# Side-chain recognition between a minibinder and a death-on-curing toxin

The target was a type II toxin-antitoxin system death-on-curing family toxin from *Marinihelvus fidelis*.

Target sequence: MRNRAVFYWLDKPEILAQQRLLIDIYGGAHGVLNEGALDSTLARPVNLNAYEGVDDPCRLAACYGYGFAKNHCFVDGNKRVALVTMDVFLGLHDLDLCASEPEAVAIILALCTDDLNEDELARWLRLNTRPLD

Starting binder sequence: MSRFYKYFKPLSKSDFLKFGTLAVAIRLSSNAKKAFELMKKLAKKNPKLQIAFEKFAEFAEKGYLKRIK

Co-folded model of the target and the binder:
């Protein structure tokens, strides 16, 4: 009794809408800087699940977060997209990312400075995530 | 605590993501008023969004929105 989880994958129109909302709130420029990077960032967690058998929602969320923090998909808002995407992906899967806001920001910054890698991000998410119920 | 996702579960995935994005922005506190007003505007689109907004707003006013003046 476990695994074979069905995941709700994030698609491009949804992430574009998210970036637009975040720019509307925080300022900066709308738009995609690198379409190929956006496509690969969205595909990678799906491929981890399909071809490497990754069933851990925290590992899949880390894949999204790492990609958005590092791949420069958007003109602006990449760090916020990374953070919000991890939170919302986990929420879609009945998981509550319960870290404090300053700590979550610090984790994203550590990715951007190469002080944290993708596996360490996944571990941090596991330690800071609990069931919604 | 980000326990607001239960209020968004009846929504389509697309609307869940929009409301989730705005709710996390409110939790991050910077520009929370602007994020709340965008969510309120989106809620006018249909009754499911309006119901989700009303439940979230009641929850948020007990905590997050006290910081908005």
């Amino acid at each position: 009794m476990r695994n074979r989880a069905v995941f709700y994958w994030l698609d491009k129109p949804e992430i574009l809408a998210q970036q637009r909302l975040l720019i509307d709130i925080y300022g900066g420029a709308h738009g995609v800087l690198n379409e190929g990077a956006l496509d690969s960032t969205l595909a990678r967690p799906v491929n981890l699940n399909a071809y490497e058998g990754v069933d851990d929602p925290c590992r899949l969320a880390a894949c999204y977060g790492y990609g958005f923090a590092k791949n420069h998909c958007f003109v602006d808002g990449n760090k916020r997209v990374a953070l919000v995407t991890m939170d919302v992906f986990l929420g879609l899967h009945d998981l509550d990312l319960c870290a404090s806001e300053p700590e979550a920001v610090a984790i994203i910054l550590a990715l951007c400075t190469d002080d944290l890698n993708e596996d360490e991000l996944a571990r941090w998410l596991r330690l800071n995530t609990r069931p919604l119920d | 605590m980000s326990r607001f996702y239960k209020y968004f579960k009846p929504l389509s995935k697309s609307d869940f993501l929009k409301f989730g994005t705005l709710a996390v922005a409110i939790r991050l506190s910077s520009n929370a008023k602007k994020a709340f007003e965008l969510m309120k505007k989106l809620a006018k689109k249909n009754p499911k969004l309006q119901i989700a907004f009303e439940k979230f707003a009641e929850f948020a006013e007990k905590g997050y929105l006290k910081r908005i003046k």

All structures were computed rather than measured, and the effect of each edit was inferred from a model's assessment of the interface.

## 1. G20A

The G20A variant was predicted to lose affinity relative to the starting binder, which remained the working design. G20, in the binder's second helix, only grazed target V88. Alanine pressed against that valine, but binder F16 lost contact with target G91, and binder R27 no longer rested against target E101. Even a methyl group may have disturbed this close approach between helices.

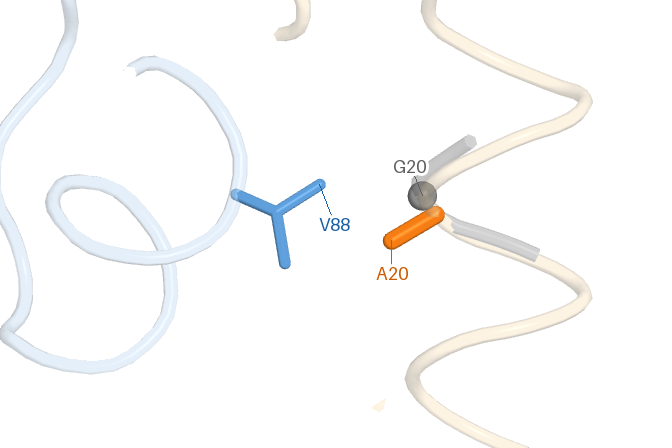
G20A beside target V88, with the old side chain in gray, the new one in orange and target residues in blue. Here and below, any dashes link polar atoms that lie close in one sampled model; the discussion ignores those that don't recur across predictions.

## 2. F16Y

Per the model, F16Y probably lowered affinity. F16, also in the second helix, lay across target V88, G91 and L92. Tyrosine hydrogen-bonded to the backbone of G91 and L92 but retained close packing only with L92, while binder Y5 lost hydrogen bonds to target D87 and V88. Accommodating the hydroxyl apparently cost more than it returned.

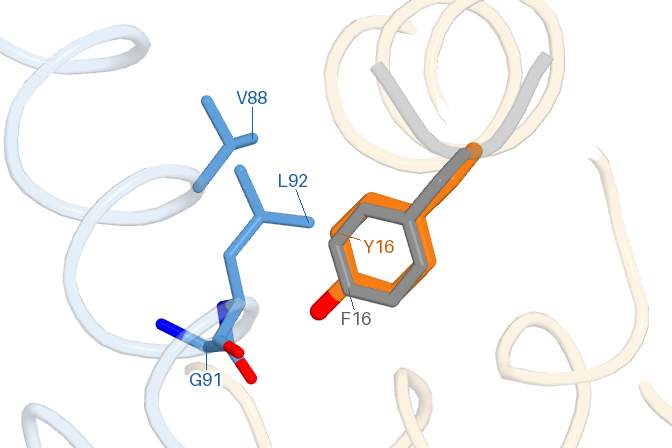
F16Y with target V88, G91 and L92.

## 3. Y5F

Carrying Y5F, the modelled complex appeared about as stable as the working design, and the edit was not retained. Y5, in the binder's first helix, hydrogen-bonded to the target's D87 side chain and the backbone of D87 and V88. Phenylalanine gave up these bonds but still covered D87, V88 and G91, suggesting that the ring mattered more than its hydroxyl.

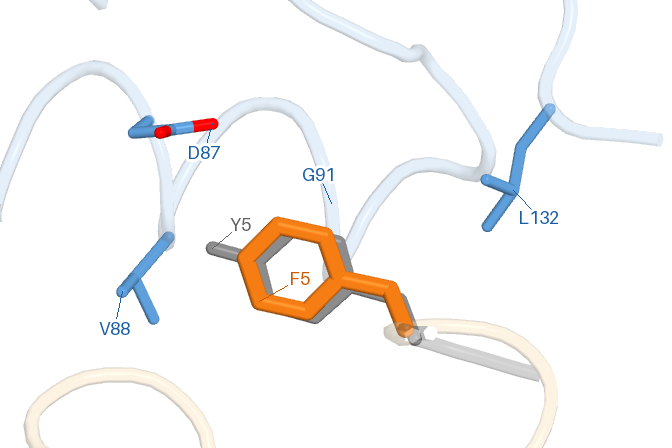
Y5F with target D87, V88, G91 and L132.

## 4. S14R+F16L

With S14R+F16L in the second helix, predicted binding went down sharply, and the binder adopted a different pose. S14 had scarcely reached target E14, whereas arginine formed a salt bridge with target D87 and hydrogen bonds to the backbone of L97 and A99. Residue 16 left the target's V88, G91 and L92 patch for I25. The new polar contacts evidently did not compensate for the original fit, although this design could not apportion the loss between the edits.

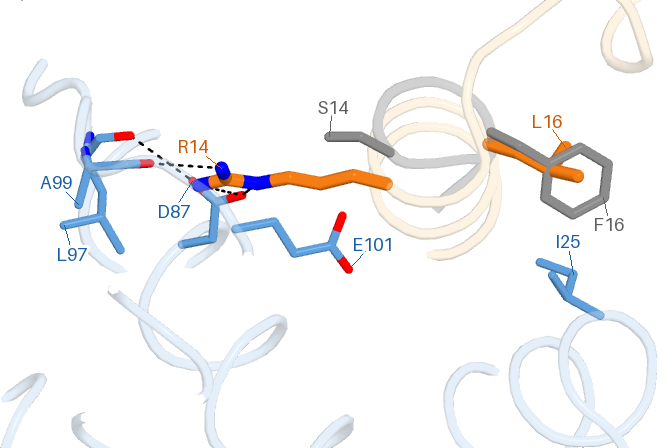
S14R+F16L near target I25, D87, L97, A99 and E101, with the old binder laid onto the new pose.

## 5. A35S

Incorporating A35S reduced the predicted affinity. A35, in the binder's third helix, sat against target I25, and serine made only glancing contact. Binder N31 gained contact with I25, but binder Y5 lost its hydrogen bond to the backbone of target V88. A polar hydroxyl was presumably a poor partner for the isoleucine's hydrocarbon surface.

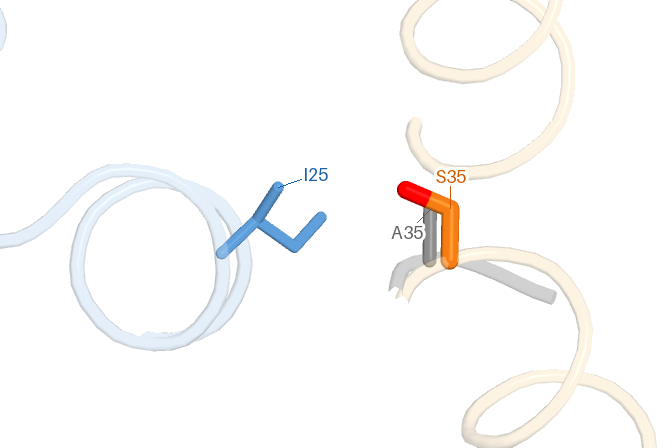
A35S beside target I25.

## 6. F16I

The F16I variant was expected to lose much of its affinity. The model could not place this binder reliably, so no new contacts could be assigned. Isoleucine is hydrophobic, but its shorter, branched side chain probably could not span target V88, G91 and L92 as the flat ring had.

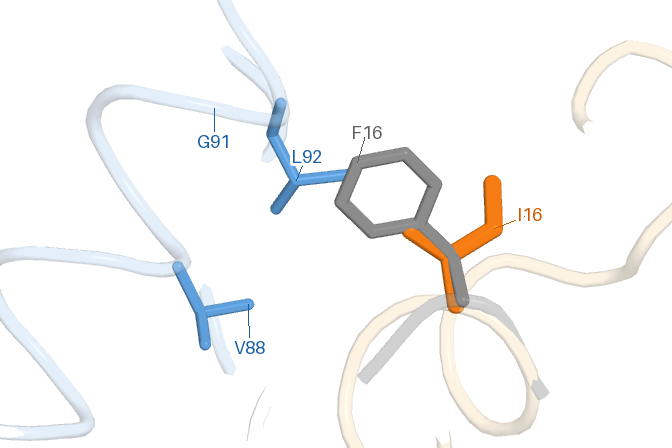
F16I laid onto the earlier pose, with target V88, G91 and L92.

## 7. K9N+T21L

According to the model, K9N+T21L probably lowered affinity severely, leaving no dependable binding arrangement. K9, in the first helix, had formed a salt bridge with target D94. T21, in the second, had hydrogen-bonded to target Q18 while nestling among L21, L22 and V84. Asparagine removed the charge, and leucine replaced the hydroxyl with greater bulk; either or both could have been responsible.

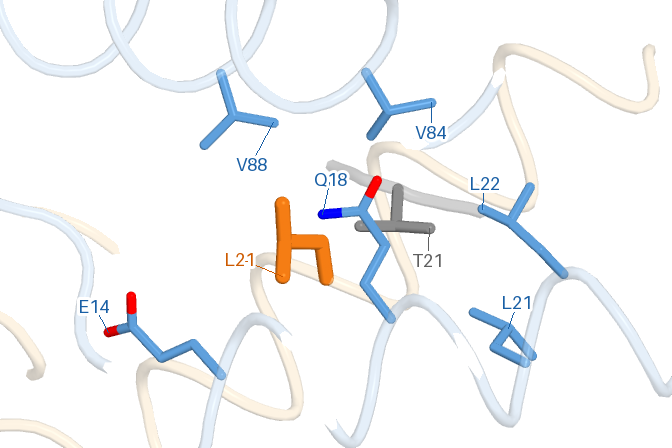
T21L with target E14, Q18, L21, L22, V84 and V88.

## 8. E37K

Carrying E37K, the computed complex appeared more stable, and this variant became the working design. Neither glutamate nor lysine at this third-helix position made persistent contact with the target, so the contacts did not explain the gain. A longer-range attraction to the acidic target was one possibility.

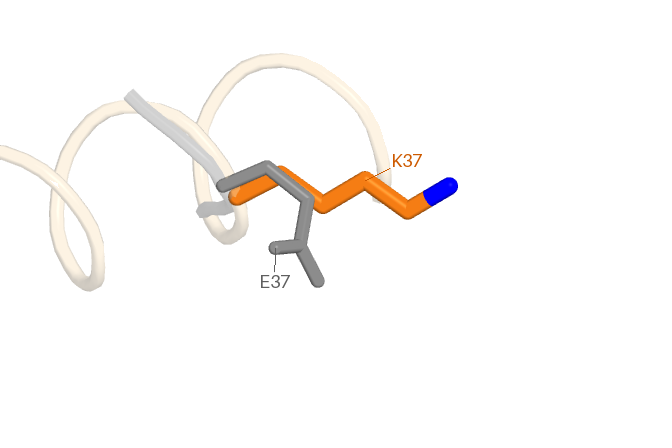
E37K, with no target residue close enough to be drawn.

## 9. R3S

When R3S was made, predicted binding went up, and the edit joined E37K in the working design. R3, in the binder's N-terminal loop, had formed a salt bridge with target D96 but also approached the like-charged target R130. Serine simply rested against D96. Relief of repulsion may have outweighed both the missing salt bridge and the accompanying loss of binder S29's hydrogen bond and packing with target Y26.

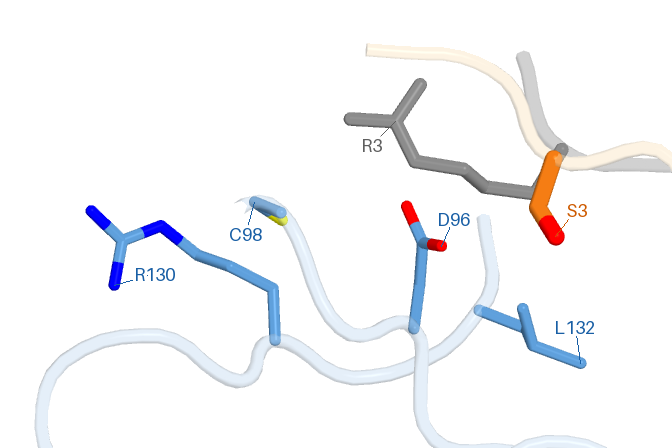
R3S with target D96, C98, R130 and L132.

## 10. S3E

Incorporating S3E greatly reduced the predicted affinity. Glutamate reversed the arginine's situation, pairing with target R130 while bringing negative charge close to D96. Binder Y5 also lost contact with target L132, and a salt bridge gained between binder R27 and target E101 did not rescue the design. With opposite charges side by side on the target, a small neutral residue seemed to suit position 3 better than either charge.

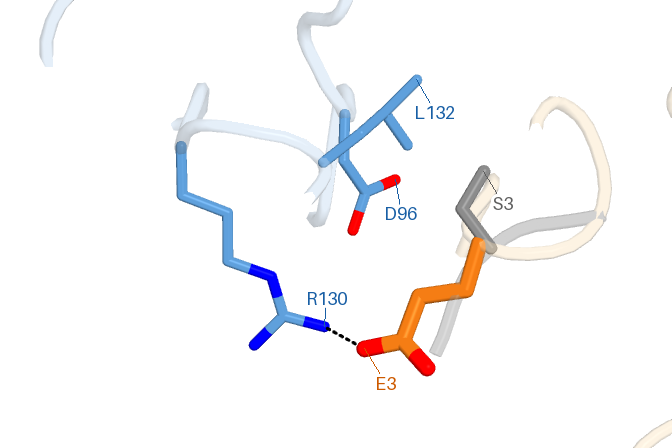
S3E with target D96, R130 and L132.

## 11. K13Y

The K13Y variant was predicted to suffer a large loss of affinity, and its placement on the target became uncertain. K13, in the second helix, had formed a salt bridge with target E14, hydrogen-bonded to the backbone of W9 and lain against E14 and L92. A rigid, uncharged ring probably could not reproduce this combination of flexible reach and positive charge.

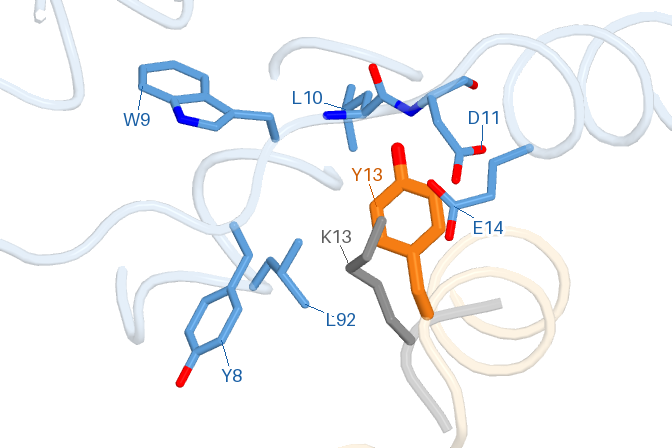
K13Y laid onto the earlier pose, with target Y8, W9, L10, D11, E14 and L92.

## 12. G20L+V24I

Per the model, G20L+V24I probably lowered affinity drastically, and no trustworthy complex emerged. Binder G20 had passed close to target V88, while V24, a helical turn away, had contacted target V84 and D87. Both edits added bulk to the same face. Crowding at position 20 would agree with the G20A result, but the effect of V24I could not be separated.

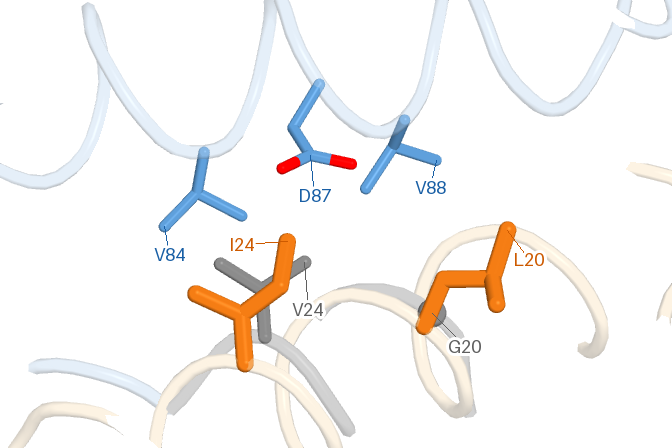
G20L+V24I laid onto the earlier pose, with target V84, D87 and V88.

## 13. S29A

Carrying S29A, the modelled complex appeared less stable than the working design. S29, in the loop after the second helix, only brushed target E101, and alanine made no lasting contact. So small a change hardly explained the decline, although the hydroxyl may have helped to shape the loop.

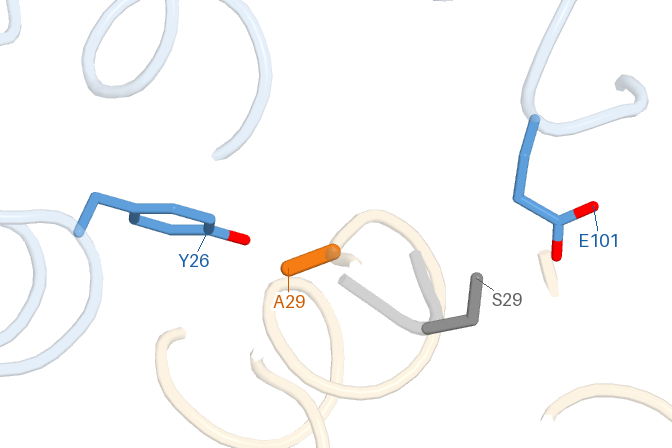
S29A near target Y26 and E101.

## 14. F16L

With F16L alone, predicted binding went down steeply. Leucine retained contact with target L92 but not V88 or G91, and binder N31 lost its hydrogen bond to the backbone of target I25. This edit was therefore damaging even without S14R. Together with the isoleucine and tyrosine variants, it suggested that the site favored a flat aromatic ring without a polar tip.

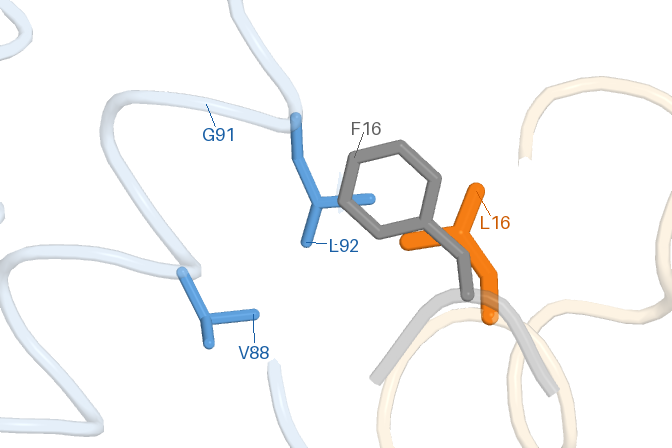
F16L with target V88, G91 and L92.

## 15. L17V+L28D

Incorporating L17V+L28D boosted the predicted affinity, and both second-helix edits entered the working design. Valine kept the leucine's contacts with target E14 and V88 but no longer reached L10. Aspartate lost contact with target L83 and stayed against E101, despite their like charges. Meanwhile, binder K13 gained a salt bridge with target D11. That pairing may have helped, but neither edit could be credited individually.

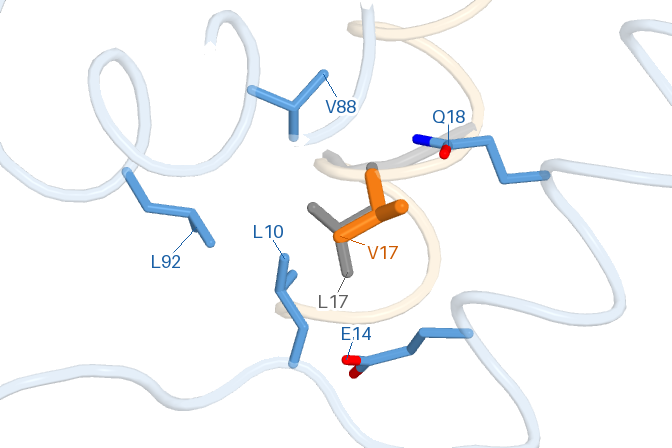
L17V with target L10, E14, Q18, V88 and L92.

## 16. S2K+K18A

The S2K+K18A variant was predicted to keep roughly the affinity of the working design and was not adopted. In the N-terminal loop, S2 had only skimmed target D96, and lysine found no steady partner. In the second helix, alanine gave up most of K18's contact with target L21, while binder S14 gained a hydrogen bond and packing with target E14. These changes were either minor or offset one another.

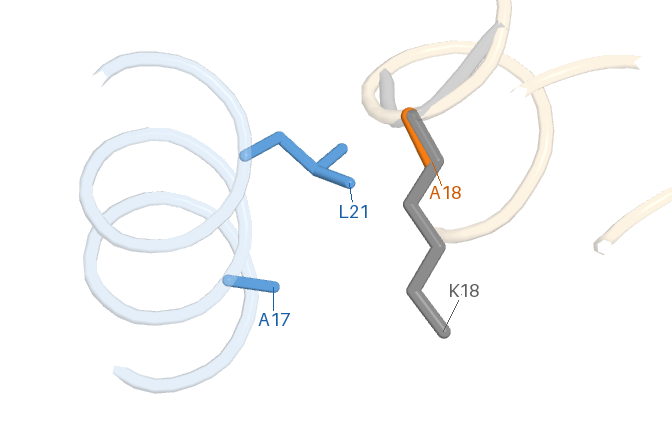
K18A with target A17 and L21.

## The final design and the target's preferences

The best binder was design 15, carrying R3S+L17V+L28D+E37K. It was predicted to bind far better than the starting design, with a confidently modelled interface.

Final binder sequence: MSSFYKYFKPLSKSDFVKFGTLAVAIRDSSNAKKAFKLMKKLAKKNPKLQIAFEKFAEFAEKGYLKRIK

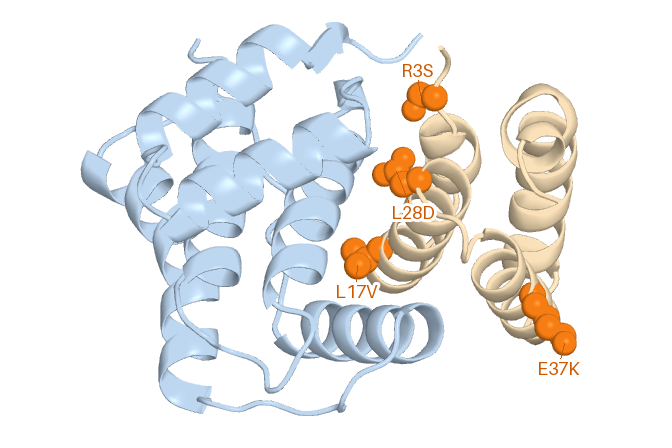
The whole final complex, with the target in pale blue, the binder in pale orange and side chains that differ from the start as orange spheres.

The predictions favored a closely fitted second helix, with phenylalanine at binder position 16 over target V88, G91 and L92, and glycine at position 20 beside V88. Lysine was preferred at position 13, where it paired with target D11 and E14. Either aromatic residue tested served at position 5, and nonpolar alanine suited position 35 against target I25. Serine was favored at position 3, between target D96 and R130, and also at position 29.

Binder K9, which paired with target D94, and T21, which bonded to target Q18, seemed worth preserving, although they were changed only together. V17 and D28 were likewise supported only as a pair, and K37 helped without direct contact.

The predictions argued against added bulk at position 20, aliphatic or hydroxyl-bearing replacements for F16, loss of the lysine at 13, a polar group at 35 and either charge at 3. New hydrogen bonds and salt bridges did not appear worthwhile when they cost hydrophobic fit or placed a charge at position 3 beside a like-charged neighbor.